Client: The site on this DUF4276 family protein from Bacillota mixes lysines and aspartates with hydrophobic side chains, across helix, strand and loop. How does a nanobody satisfy both kinds of chemistry?

The target sequence is: MSKNIYHFFVEGEGERAIINTLKTDFQCIQAGKVDVFNVIQNKLNKNILMKLKPGTIVILVFDTDKDETDILDYNLHFLKKQSNVKKVIIIPEVKNLEDELVRSCNIANVKELMKSKSNSEYKSDLAKCKNLKQVLINHHFDINSFWNQNPKGAFTKYKNDSNLIKK

The starting nanobody is: QVQLVESGGGSVQAGGSLRLSCAASGVIDSLNEMGWFRQAPGKQREFVAAIILNSGSTYYADSVKGRFTITRDNAKNTMYLQMDSLKPEDTAVYYCNASTITFPSWEDRYWGQGTQVTVSS

Structure prediction before any mutation:
């Protein structure tokens, strides 16, 4: 096959739900398998990566609301040594999924998106949502405003490469 | 474009020391990592050491830990590999390598021309 193989590692179930909707229902990003794995807090290892097909493009989606990058640096270095990884694309969230949704939807806070009891419960509500595409449409979701920022502070050098996967 | 120029290779007796240099020039703002690989005759190119340009974090192959030290001079965009307690097994052509955070495939990474290191017993 001549098509690229993509594999997402994402911070949480909220990102998984959004990415599944974007790749499948909107078809506005590249399709690929999605694993929940927080690359800021956890080190990748051979057991996690040995399932990747040769030539896989790995996409890292991570929050930038913390101030340490040492585990992310290790993960990037580790990925560069794997023979089955063709390329790594990074998508820093600025600063997290909540901020990305507020910026890309016509909402003041994330509980408005899911009509959640609180902002802390929106991730569970997001993961359970049966028709997330329509919810995003109703709140005027704009893919061009989603994942369109570069982080500051400790993550200043981790430039957003989401345009490599947006259609 | 990024260009990498190595220097500092040579011949030394076992137990001796050498210091390799790699100067980076061109469009270097996007680089995330610089490092060294080596290739002995009849063997595959293997990882030696790397430094993350943003944080200064360093990584080493197990075979060189405690003997080799990678550093860099940000002002000169130059990376160094201090090689101490050299063994005949360290004999190889040493290649400087640089890559971006969003790295391309092996053939799209930046490589120097190599510098020979020979350790005699």
């Amino acid at each position: 096959m001549s098509k690229n193989i993509y594999h997402f590692f994402v911070e949480g179930e909220g990102e998984r739900a959004i990415i599944n909707t974007l790749k499948t229902d909107f078809q506005c990003i590249q399709a690929g398998k999605v694993d929940v794995f927080n690359v800021i807090q956890n080190k990748l290892n051979k057991n996690i990566l040995m399932k990747l097909k040769p030539g896989t493009i790995v996409i890292l989606v991570f929050d930038t609301d913390k101030d340490e990058t040492d585990i992310l640096d290790y993960n990037l270095h580790f990925l560069k040594k794997q023979s089955n990884v063709k390329k790594v694309i990074i998508i820093p969230e600025v600063k997290n999924l909540e901020d990305e949704l507020v910026r890309s939807c016509n909402i003041a806070n994330v509980k408005e998106l899911m009509k959640s009891k609180s902002n802390s419960e929106y991730k569970s509500d997001l993961a359970k949502c049966k028709n997330l595409k329509q919810v995003l449409i109703n709140h005027h979701f704009d893919i061009n405003s989603f994942w369109n920022q570069n982080p500051k502070g400790a993550f200043t050098k981790y430039k957003n490469d989401s345009n490599l996967i947006k259609k | 474009q990024v260009q990498l120029v190595e220097s500092g290779g040579g011949s030394v007796q076992a137990g001796g020391s050498l210091r390799l240099s790699c100067a980076a020039s061109g469009v270097i703002d996007s680089l995330n990592e610089m490092g060294w690989f080596r290739q002995a005759p009849g063997k595959q190119r293997e990882f030696v050491a790397a430094i993350i340009l943003n944080s200064g974090s360093t990584y080493y192959a197990d075979s060189v830990k405690g003997r080799f030290t990678i550093t860099r001079d940000n002002a000169k965009n130059t990376m160094y590999l201090q090689m101490d307690s050299l063994k005949p097994e360290d004999t190889a052509v040493y290649y400087c390598n640089a890559s971006t955070i969003t790295f391309p495939s092996w053939e799209d990474r930046y490589w120097g021309q190599g510098t020979q290191v020979t350790v005699s017993s």

Consultant: That depends on what each side chain faces. All structures and binding effects here are model predictions, untested by any assay. Numbering runs sequentially along each chain, not by an antibody scheme. Replacements are always in the nanobody.

Client: What does S30→D + N32→F + N54→S do?

Consultant: Predicted binding is greatly improved, making this the best design so far. In CDR1, N32 hydrogen-bonds to target K80, whereas F32 lies against target D73 and L76, plausibly covering hydrophobic helix surface. In CDR2, S54 stays against target K157 and adds a hydrogen bond to it, while binder S55 loses its bond to target D73. Position 30 makes no lasting contact either way. This round cannot divide the credit.

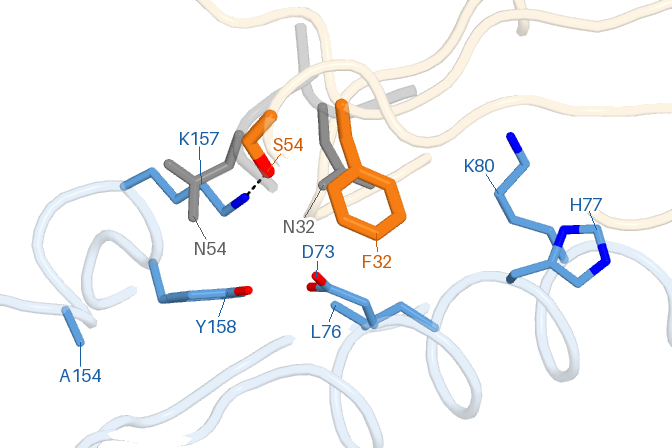
N54→S and N32→F near target D73, L76, K80 and K157, with old side chains gray, new ones orange and target residues blue. Each close-up shows one of several predicted models, with close polar atoms joined by dashes; a bond that most other predictions lack is treated as absent in the text.

Client: And Y59→S + S105→R?

Consultant: It is far inferior by the score and is dropped. Beforehand, Y59 in CDR2 rests on target Y74 and H77, and S105 in CDR3 pairs backbones with target K86. The variant has no reliable placement, so its contacts are unknown, but serine would offer that helix much less surface.

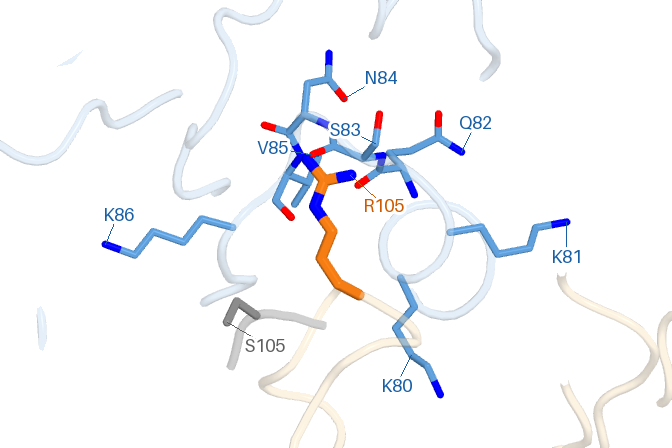
S105→R near target K86, with the variant laid onto the earlier pose.

Client: How does S54→Q + S99→E + R109→W fare?

Consultant: Predicted binding is sharply reduced, so we keep the round-one design. There, S54 hydrogen-bonds to target K157, S99 to target K80, and R109 to the K80 backbone. Glutamate beside lysine sounds attractive, but these bulkier replacements may not fit. With no trustworthy pose, the cause stays open.

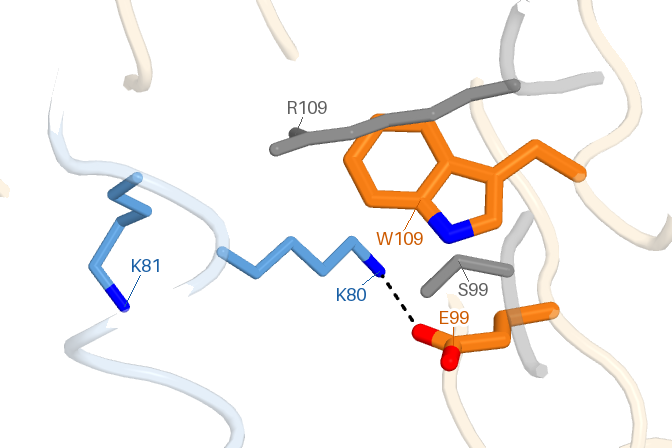
S99→E and R109→W beside target K80 and K81.

Client: What about D29→E + P104→V?

Consultant: Predicted binding is improved, and both carry forward. P104 only grazes target K86 and K87, while V104 nestles among target K80, V85, K87 and V88. Valine suits other valines and lysine's hydrocarbon stem, so it is the likelier contributor, as position 29 has no persistent contact. Binder S55 and Y59 gain hydrogen bonds to the target helix, while S54 loses its own to target K157.

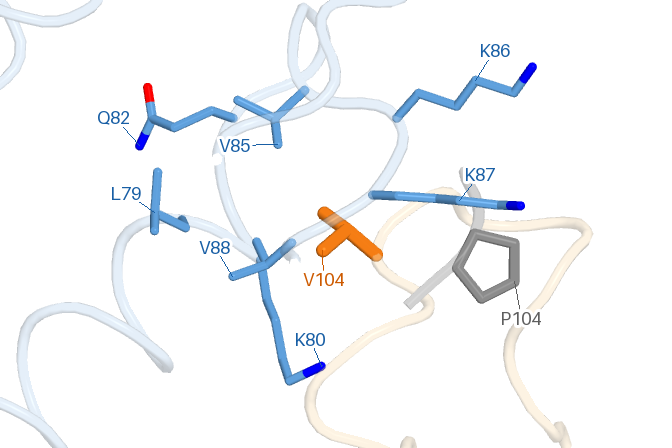
P104→V among target K80, V85, K87 and V88, with the old binder laid onto the new pose.

Client: Suppose we make Y59→F + T102→V + V104→A?

Consultant: That is much inferior by the score, and none is kept. F59 retains its packing but cannot hydrogen-bond to the backbone of target Y74. V102 still touches target K87 but loses threonine's bond to target D161 and its backbone pairing with target V88. A104 scarcely reaches the target. Weakening neighbouring CDR3 contacts probably loosens the loop.

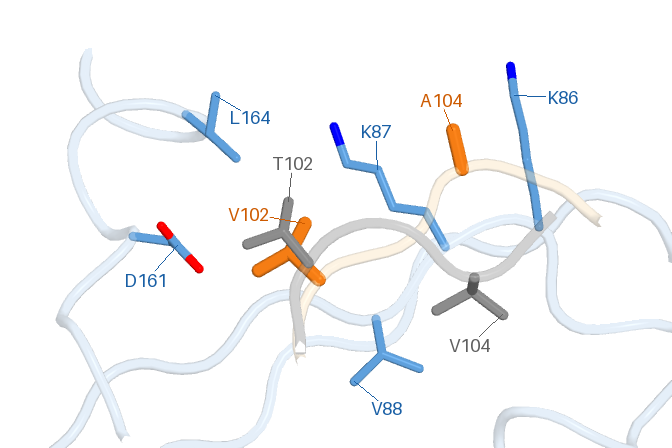
V104→A and T102→V near target K87, V88 and D161, with the old binder laid onto the new pose.

Client: And F103→Q alone?

Consultant: A large improvement in predicted binding makes this the best design so far. Q103 keeps the backbone hydrogen bond to target K80 but gives up the ring's contact with target K87. Binder T102 gains a bond to the target V88 backbone and S54 recovers target K157, while S55 and Y59 lose their bonds. Perhaps a flexible polar residue lets the loop settle better; its own contacts don't explain the gain.

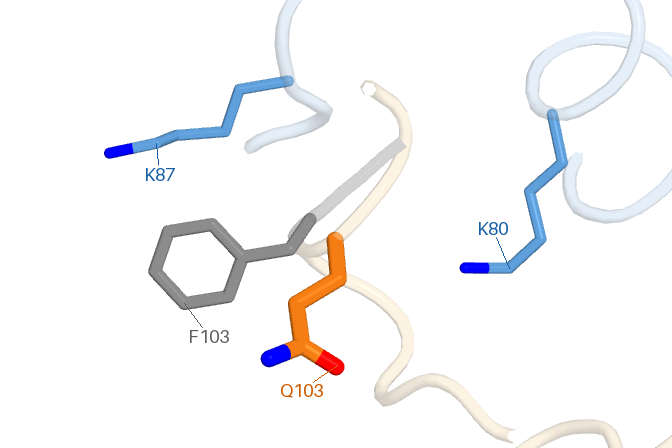
F103→Q beside target K80 and K87.

Client: What happens with just Y59→F?

Consultant: Predicted binding is essentially unchanged, so tyrosine stays. Either ring sits against target Y74 and H77, suggesting that the hydroxyl is dispensable here.

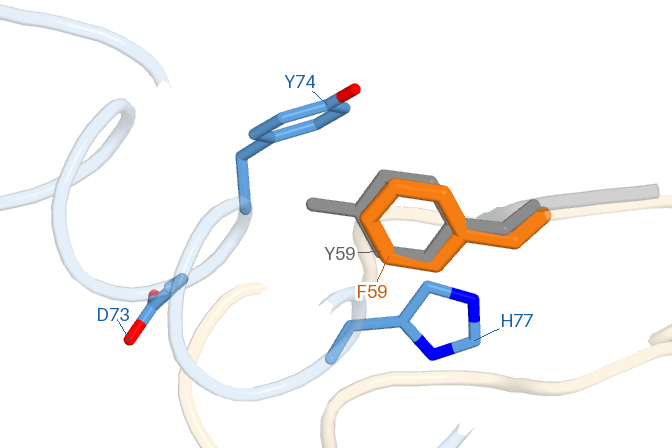
Y59→F next to target D73, Y74 and H77.

Client: And T102→S?

Consultant: The two are about level by the score, and threonine remains. Serine keeps the contact with target K87 and the backbone pairing with target V88, but loses the additional bond to V88 and the one to target D161. The backbone pairing may matter more than those extras.

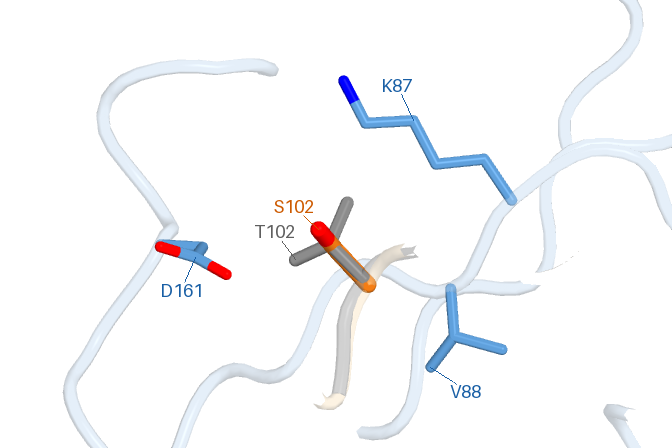
T102→S near target K87, V88 and D161.

Client: Where does I52→L + Y59→F + S105→G leave us?

Consultant: With heavily reduced predicted binding, so it is set aside. L52 meets target D73 more closely than isoleucine, and F59 packs as before. G105 loses serine's hydrogen bonds to the backbone of target K86, and binder T102 slips from target K87 and D161. Since Y59→F alone is neutral, suspicion falls on the others; glycine may make the loop too mobile.

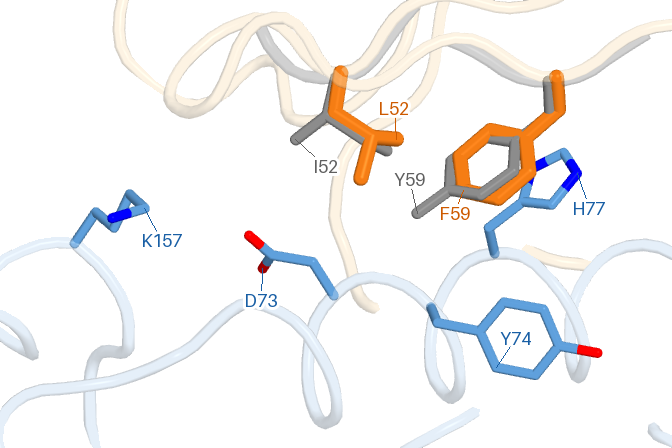
Y59→F and I52→L near target D73, Y74, H77 and K157.

Client: How about F32→L + I101→P?

Consultant: Predicted binding is strongly reduced, and we discard it. L32 keeps target D73 and L76 but loses the ring's reach to target K80. I101 sits among target L76, I90 and Y158, whereas P101 touches K157 and Y158. A new salt bridge from binder D30 to target K159 apparently cannot repay the lost hydrophobic packing.

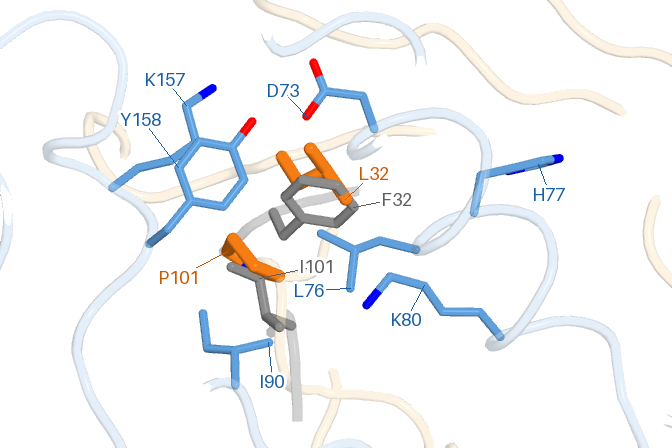
I101→P and F32→L around target L76, K80, I90 and Y158.

Client: What does R109→D do?

Consultant: It proves far inferior by the score, so arginine stays. R109 donates a hydrogen bond to the backbone of target K80. Aspartate is short, cannot donate, and finds no stable partner despite the nearby lysines. Binder T102 and S105 also lose their backbone pairing with the target, suggesting that arginine helps hold CDR3 in place.

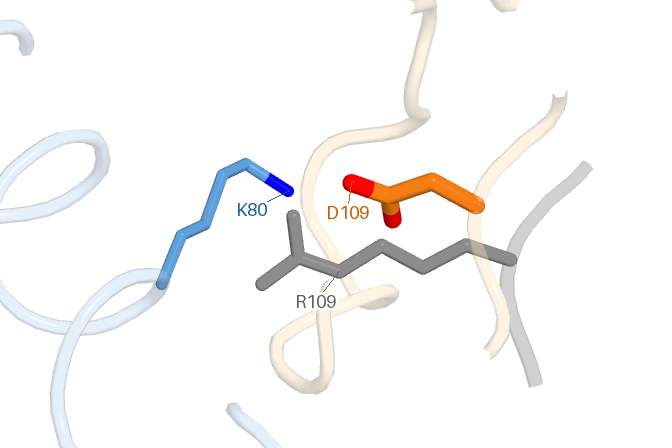
R109→D beside target K80.

Client: And S99→A + S105→R?

Consultant: Predicted binding is about unchanged, and neither is adopted. A99 loses the hydrogen bond to target K80, and R105 leans on target K86 without serine's backbone bonds. New bonds from binder S54, S55 and Y59 may compensate. Tolerance of R105 here points toward Y59→S as the trouble in round two, though the surrounding sequence differs.

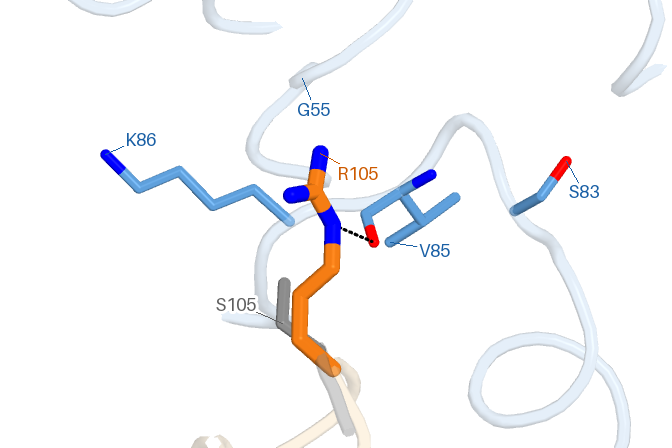
S105→R near target S83, V85 and K86.

Client: What if we revert with F32→N?

Consultant: Predicted binding is greatly reduced, so phenylalanine stays. The ring spans target D73, L76 and K80, while asparagine merely brushes K80, and binder S54 loses its bond to target K157. This isolates position 32 and supports the ring as a contributor in round one.

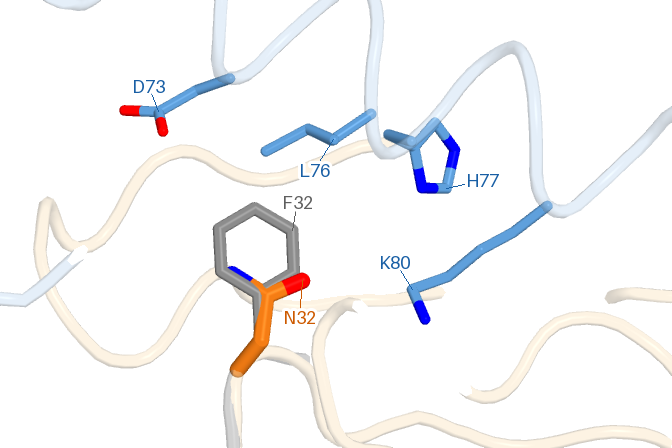
F32→N facing target D73, L76, H77 and K80.

Client: What comes of S54→Y + Y59→K?

Consultant: A design much inferior by the score, which is dropped. It gives up the serine that bonds to target K157 and the ring against target Y74 and H77. No dependable pose emerges, so crowding at 54 and lost aromatic packing at 59 are only guesses.

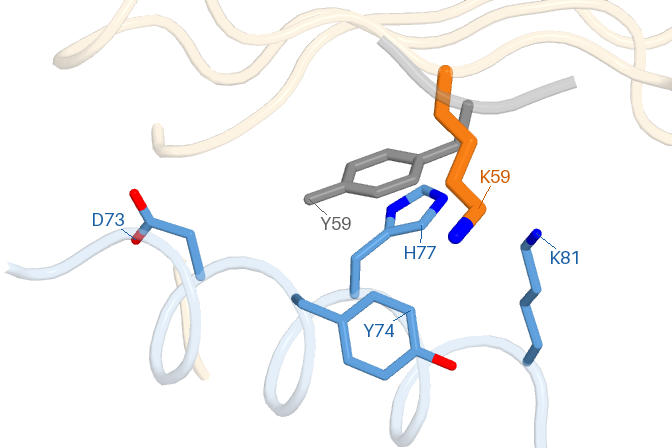
Y59→K near target Y74, H77 and K81.

Client: And Y59→L + S99→T + R109→L?

Consultant: Again predicted binding is severely reduced, and nothing carries forward. The pose is too uncertain to read. Leucine lacks the flat ring of Y59 and cannot supply the bond from R109 to the target K80 backbone. Threonine adds bulk where S99 meets K80. Any could contribute.

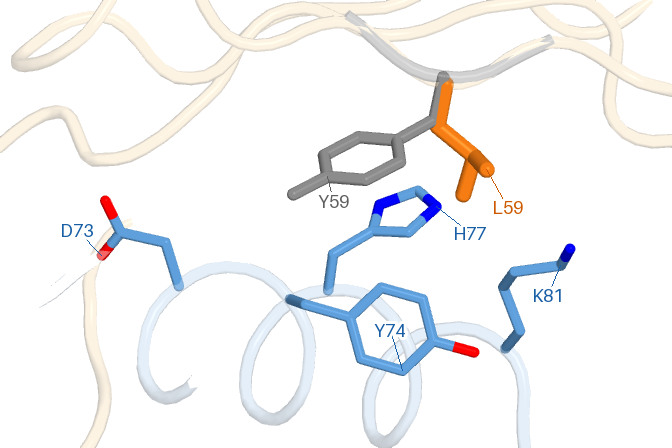
Y59→L near target Y74 and H77, with the variant laid onto the earlier pose.

Client: What about V104→L + D108→E?

Consultant: The pair is far inferior by the score and is not kept. L104 touches the same target residues as valine, K80 and V85 through V88, while E108 loses aspartate's faint contact with target K86. Binder E33, S54 and T102 lose contacts as others gain some. Leucine may be too large, but the contacts don't settle it.

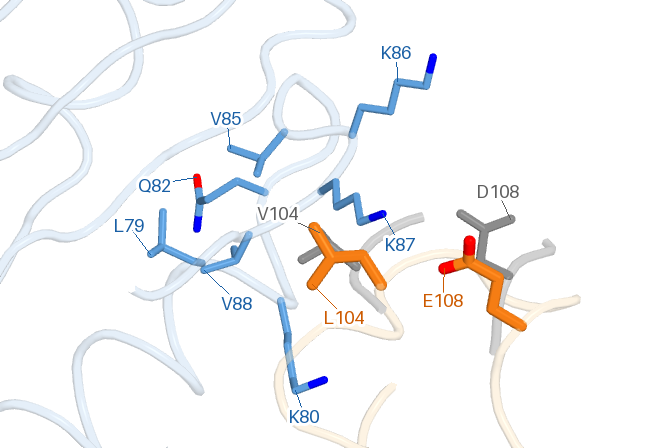
V104→L and D108→E near target K80, V85, K86 and V88.

Client: Which design is best overall?

Consultant: The round-six design, carrying D29→E + S30→D + N32→F + N54→S + F103→Q + P104→V. Its predicted binding is greatly improved over the start, with a confidently modelled interface.

Its sequence is: QVQLVESGGGSVQAGGSLRLSCAASGVIEDLFEMGWFRQAPGKQREFVAAIILSSGSTYYADSVKGRFTITRDNAKNTMYLQMDSLKPEDTAVYYCNASTITQVSWEDRYWGQGTQVTVSS

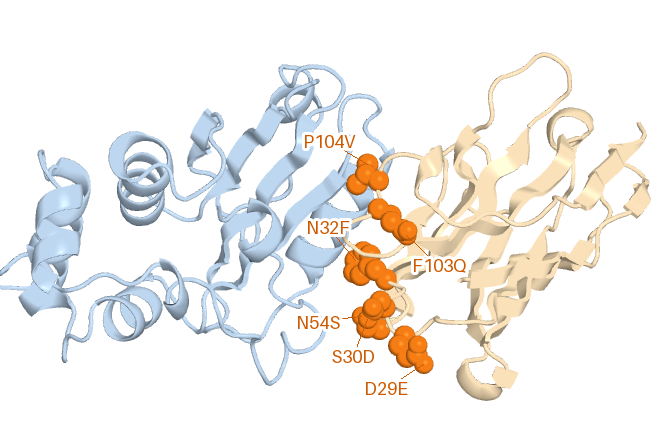
The final complex, with the target pale blue, the binder pale orange and side chains that differ from the start as orange spheres.

Client: So what does this target want?

Consultant: The predictions favor aromatic cover for its helix: binder F32 over target D73, L76 and K80, and tyrosine or phenylalanine at 59 against target Y74 and H77. Binder E33 and F47 also meet H77, though neither is varied. In CDR3 they favor glutamine over phenylalanine at 103, threonine or serine at 102 pairing with target V88, and R109 reaching the target K80 backbone. Evidence from combined replacements also supports I101 against target L76 and I90, valine at 104 beside target V85 and V88, and a small serine at 54 by target K157.

The clearest things to avoid are asparagine at 32 and aspartate at 109. Non-aromatic residues at 59, bulky ones at 54, proline at 101, glycine at 105 and resizing V104 are suspect, though only tried in combination. Overall, the predictions favor close packing and backbone hydrogen bonds over simply adding acids near the target's lysines.